Engineer: The target is a DUF3052 domain-containing protein from Actinomycetota, and the binder is an antibody Fv.

Target sequence: MTAGYSGTPLFKKLGVKAEHRLVLLHAPSGWEVPELPDGVRVLRRGMAGDVIVAFYKEHKALVKDAPKFTALAPGCALWIAWPRKAGGHVSDIAEQDLRDLLLPTGLVDVKVAALDDDWSGLKFLWRKGS

Starting binder: VH: EVQLVESGGGLVQPGGSLRLSCAASGFTFSDYDMNWVRQAPGKGLEWVSWIYSSGDSSYYADSVKGRFTISRDNAKNSLSLQMNSLRDEDTAVYYCAREEGLGNIPTMAVWGQGTTVTVSS VL: DIQMTQSPSSVSASVGDRVTITCRASQGILISFAWYQQKPGKAPKFLIYAANNLQSGVPSRFSGSGSGTDFTLTISSLQPEDFATYYCLQEEVIPLTFGGGTKVEIK

Where is the site?

Analyst: It spans strand residues R21, L24, L25, R41 and L43, loop residues H26, A27 and R44 through A48, and helix residues K64, D65, K68 and A71. Binder residues carry HC for heavy chain or LC for light chain, numbered sequentially along each, and unprefixed residues are the target's. All structures and outcomes here are computed predictions, which real binding may not follow.

Engineer: What does HC S53D/P106Q do? HC S53 has no stable contact, while HC P106 rests against R45 and G46.

Analyst: This variant is far superior by the score and becomes the parent sequence. HC D53, in CDR-H2, forms salt bridges with K64 and K68, despite the like charge of D65 nearby. HC Q106, in CDR-H3, only grazes R45 and G46. Pairing an acid with the lysines probably helps, though neither substitution is tested alone.

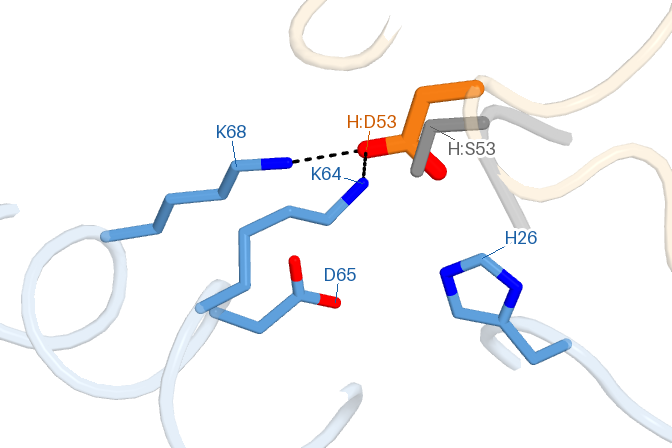
HC S53D is shown with H26, K64, D65 and K68, with the old side chain gray, the new one orange and target residues blue. In every panel, a dashed line is a polar contact in that particular model; the description keeps to bonds found in a majority of the models.

Engineer: And HC D31K with LC E92G? HC D31 just brushes K64, whereas LC E92 pairs with R21 and R41 and lies against L43.

Analyst: By the score it is inferior, so the parent sequence stays. HC K31 finds no lasting partner, and LC G92 gives up the salt bridges, while its CDR-L3 neighbours also lose contacts. Removing acids beside such a basic site is a plausible cause.

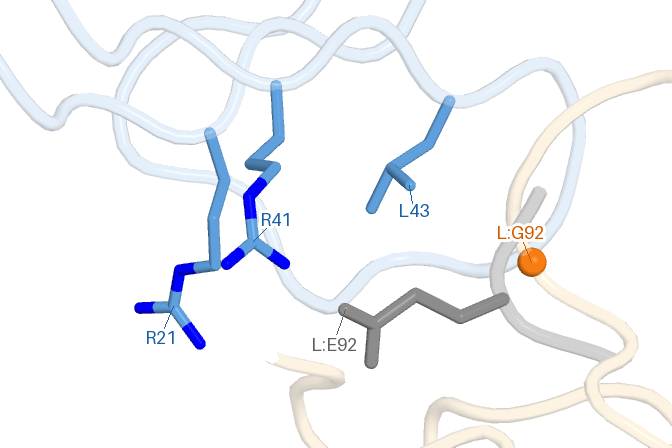
LC E92G is shown with R21, R41 and L43.

Engineer: In CDR-H3, HC G101 and HC I105 make no consistent contact, and HC N104 sits against M47 and A48, bonding backbone to backbone. How does HC G101L/N104P/I105Y fare?

Analyst: It scores as superior and is carried forward. HC L101 reaches M47 and K68, HC Y105 meets A48, and HC P104 keeps the backbone hydrogen bonds. The set probably covers more nonpolar surface, and proline may stiffen the loop, but the contributions cannot be separated.

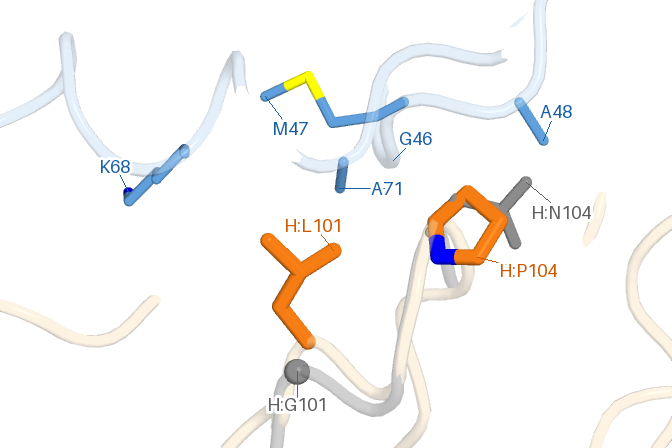
HC G101L/N104P is shown with G46, M47, A48, K68 and A71.

Engineer: What about HC Y52S with LC L96F? HC Y52 hydrogen-bonds to the backbone of L24, H26 and R44 and lies against L25 and H26. LC L96 touches R45.

Analyst: The result is far inferior by the score and is set aside. The binder cannot be placed reliably, so its new contacts are unknown. Serine is probably too short to replace the tyrosine's ring and distant hydroxyl, although the bulkier LC F96 could also interfere.

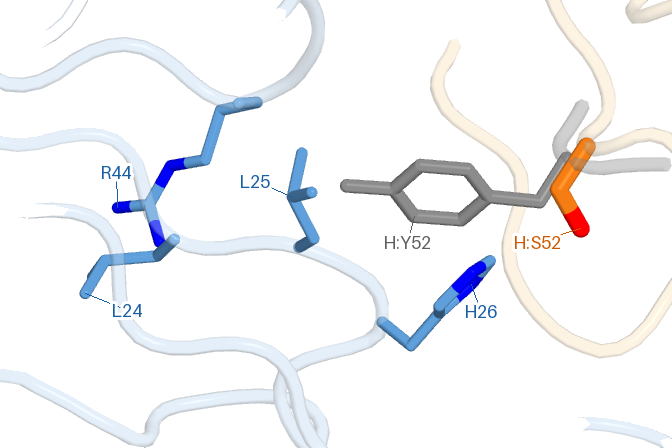
HC Y52S is shown with L24, L25, H26 and R44.

Engineer: Take HC P104D alone. The proline nestles against M47 and A48, with backbone hydrogen bonds to both.

Analyst: That scores far inferior to the parent sequence. HC D104 still touches A48, but the backbone bonds disappear, HC L101 leaves K68 and HC Y105 leaves A48. A charge seems poorly suited to this nonpolar patch and may unsettle the whole loop.

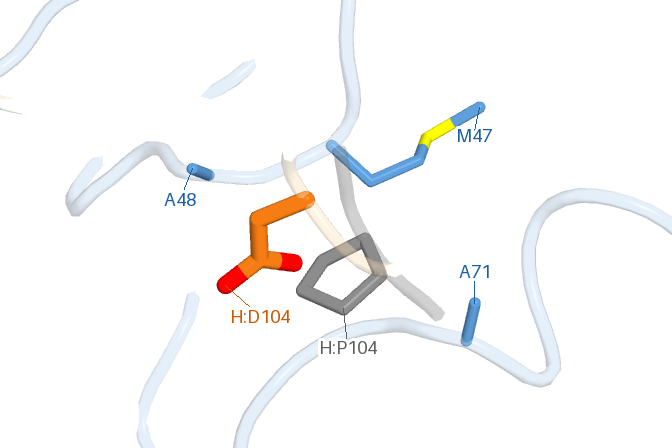
HC P104D is shown with M47, A48 and A71.

Engineer: HC D56 touches and hydrogen-bonds to H26, and LC I29 hardly reaches R41. What happens with HC D56H and LC I29F?

Analyst: The score is essentially unchanged, and the parent sequence is retained. HC H56 stays against H26 and bonds to the backbone of H26 and A27, while the LC F29 backbone bonds to R21 and R41. The contacts do not explain why these bonds bring no gain.

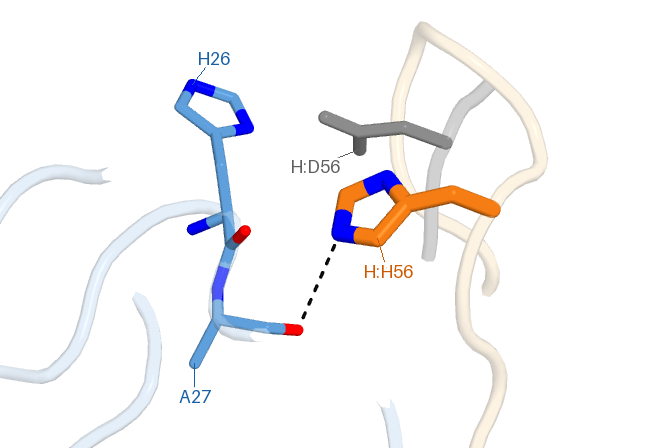
HC D56H is shown with H26 and A27.

Engineer: How about LC E91G/E92R? The LC E91 backbone bonds to R45, and LC E92 lies along R41 and L43, forming a salt bridge with R41.

Analyst: The score rates it far inferior, so it is dropped. No trustworthy arrangement of the complex emerges. An arginine facing R21 and R41 would likely be repelled, and glycine may loosen CDR-L3.

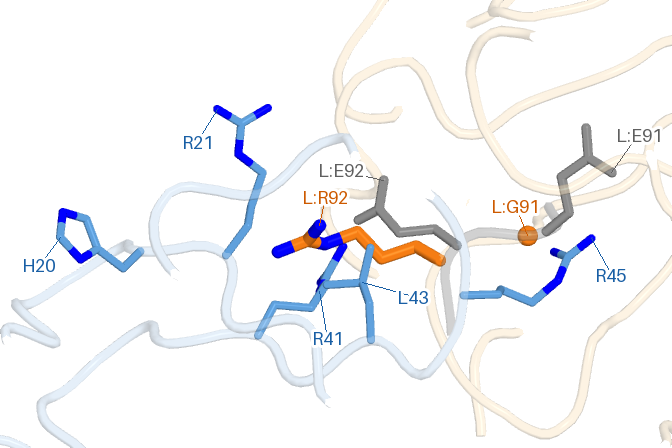
LC E91G/E92R, overlaid on the parent sequence's pose, is shown with H20, R21, R41, L43 and R45.

Engineer: And HC G103Y/P104L? HC G103 skims A71, and HC P104 has its packing and backbone bonds with M47 and A48.

Analyst: This one is inferior by the score and is not kept. HC Y103 gains no stable contact. HC L104 touches M47, A48 and A71, keeping the backbone bond to M47 only. Since packing persists, the cost may lie in loop shape, which glycine and proline both strongly influence.

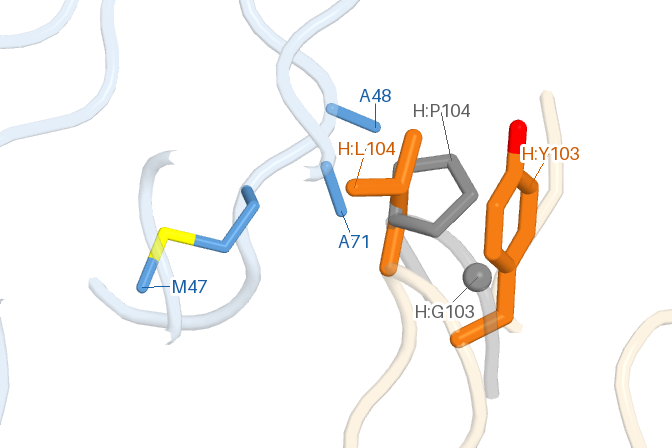
HC G103Y/P104L is shown with M47, A48 and A71.

Engineer: HC L101 leans on M47 and K68. What does HC L101F change?

Analyst: It comes out about level by the score, so leucine stays. HC F101 holds the same partners and adds G46. Either hydrophobic side chain appears able to cover this surface.

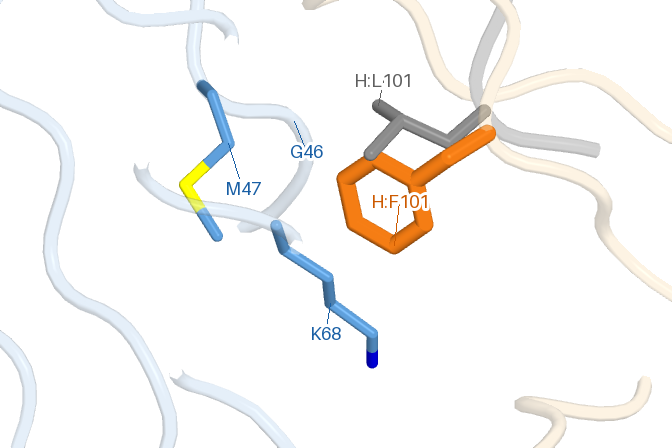
HC L101F is shown with G46, M47 and K68.

Engineer: Consider HC Y59W with LC E91Q. HC Y59 lies against R44, and LC E91 has its backbone bond to R45.

Analyst: The variant roughly ties with the parent sequence, which stands. Both new residues preserve those contacts, though HC Y52 loses L25 and HC S57 loses its bond to A27. Another aromatic ring can presumably lie along the arginine, and a backbone bond needs no side-chain charge.

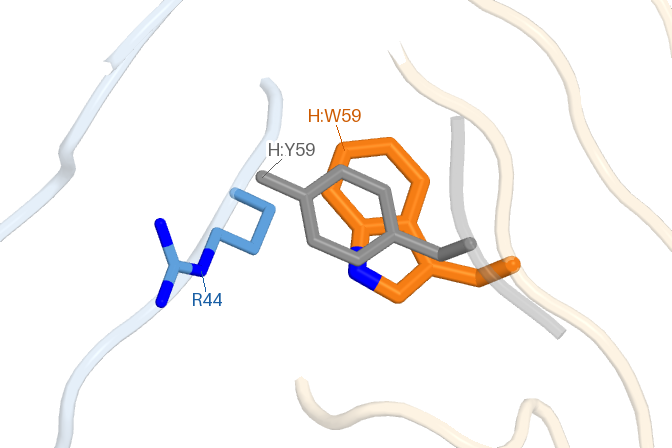
HC Y59W is shown with R44.

Engineer: In CDR-L1, the backbone of LC G28 hydrogen-bonds to R41. What about LC G28N?

Analyst: By the score it is superior, and it becomes the parent sequence. The LC N28 backbone bonds to R21 as well as R41. Because these are main-chain bonds, asparagine may act by favoring a suitable loop shape, being less flexible than glycine.

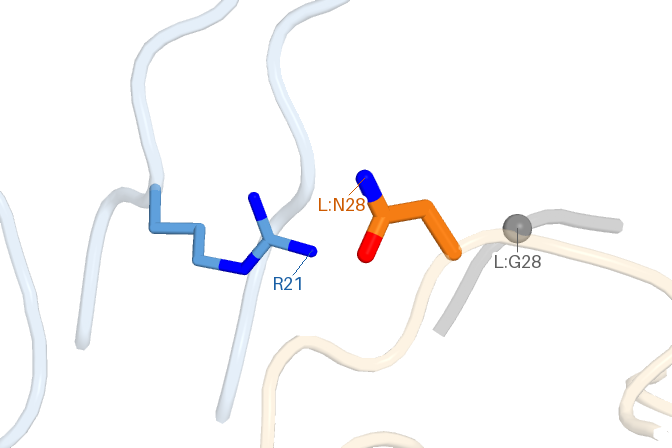
LC G28N is shown with R21.

Engineer: HC E99 forms a salt bridge with R45, the arginine that the LC E91 backbone also holds. How does HC E99R with LC E91W do?

Analyst: It is far inferior by the score, and neither substitution is adopted. HC R99 puts a positive charge against R45, and LC W91 has no persistent contact. HC L101 loses M47 and K68, although HC D33 now pairs with R45 and HC D31 with K64. Repulsion is a likely contributor, but the tryptophan may share the blame.

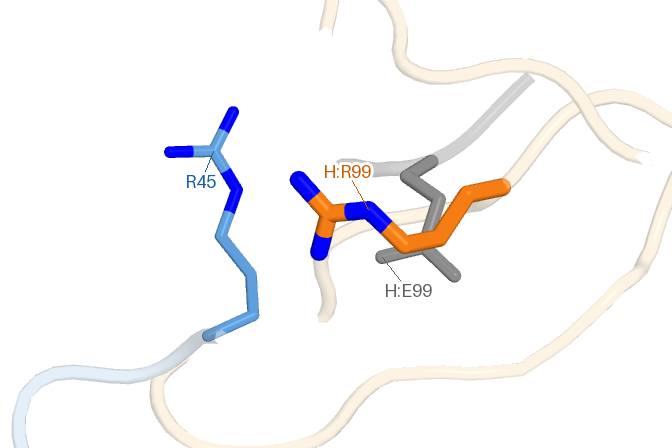
HC E99R is shown with R45.

Engineer: What about HC W50D? That tryptophan lies against R44 and R45.

Analyst: The score marks it inferior, so tryptophan remains. HC D50 makes no lasting contact with the target. Although its charge complements the arginines, it is probably too short to reach them, and the ring's broad packing surface is gone.

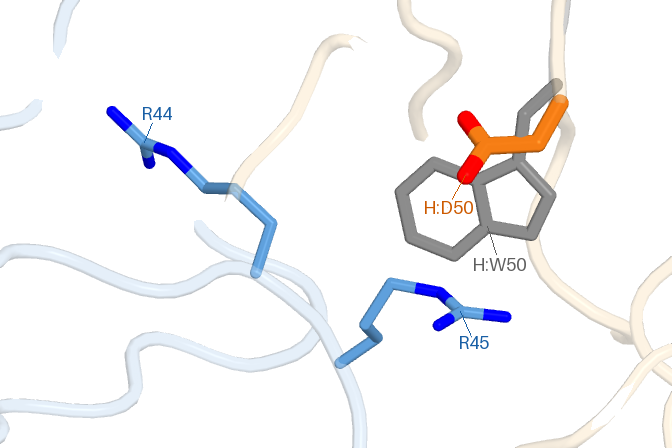
HC W50D is shown with R44 and R45.

Engineer: And LC E91W alone, replacing the glutamate whose backbone bonds to R45?

Analyst: It scores inferior to the parent sequence and is left out. LC W91 only grazes R45, LC I94 loses R45, and HC L101 loses M47, though HC Q106 gains a bond to the G46 backbone. Since glutamine seems tolerated here, bulk is a likelier cause than lost charge. The drop is larger when HC E99R accompanies it, suggesting that the charge reversal has its own cost.

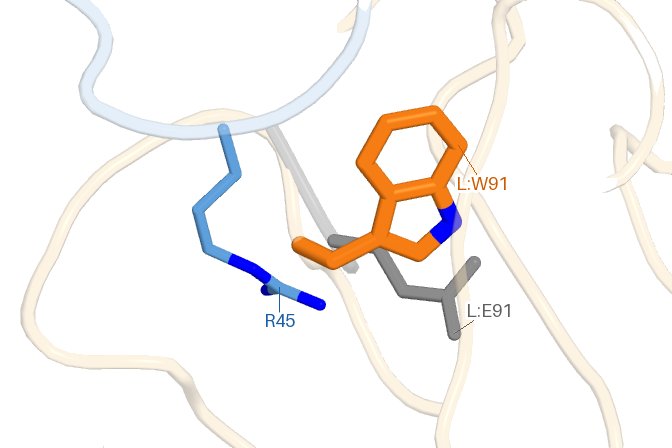
LC E91W is shown with R45.

Engineer: Which design is best overall?

Analyst: The one carrying HC S53D/G101L/N104P/I105Y/P106Q and LC G28N. It is far superior to the start by the score, and its interface is predicted with confidence.

Its sequence: VH: EVQLVESGGGLVQPGGSLRLSCAASGFTFSDYDMNWVRQAPGKGLEWVSWIYDSGDSSYYADSVKGRFTISRDNAKNSLSLQMNSLRDEDTAVYYCAREELLGPYQTMAVWGQGTTVTVSS VL: DIQMTQSPSSVSASVGDRVTITCRASQNILISFAWYQQKPGKAPKFLIYAANNLQSGVPSRFSGSGSGTDFTLTISSLQPEDFATYYCLQEEVIPLTFGGGTKVEIK

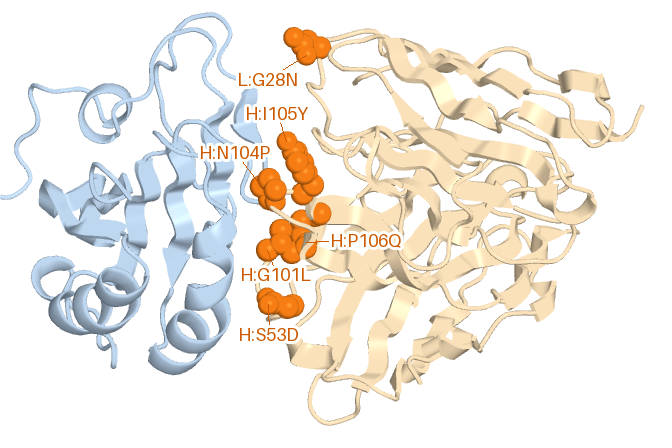
The whole final complex is shown with the target pale blue, the binder pale orange and side chains that differ from the start as orange spheres.

Engineer: What does this target want from a binder?

Analyst: The predictions favor acids within reach of its basic residues: HC D53 at K64 and K68, HC E99 at R45, and LC E92 at R21 and R41. They favor aromatic rings around R44 and R45, with HC W50, tyrosine or tryptophan at HC 59, and HC Y52 bonding to the target backbone. Over M47 and A48, they prefer a largely nonpolar CDR-H3, with leucine or phenylalanine at HC 101 alongside HC G103, HC P104 and HC Y105. At LC 28, asparagine is preferred to glycine.

They disfavor variants that put positive charges opposite the arginines, shrink the aromatics at HC 50 or HC 52, or place aspartate at HC 104 or tryptophan at LC 91. Even on this basic surface, an acid is expected to help only where it reaches a partner without sacrificing packing.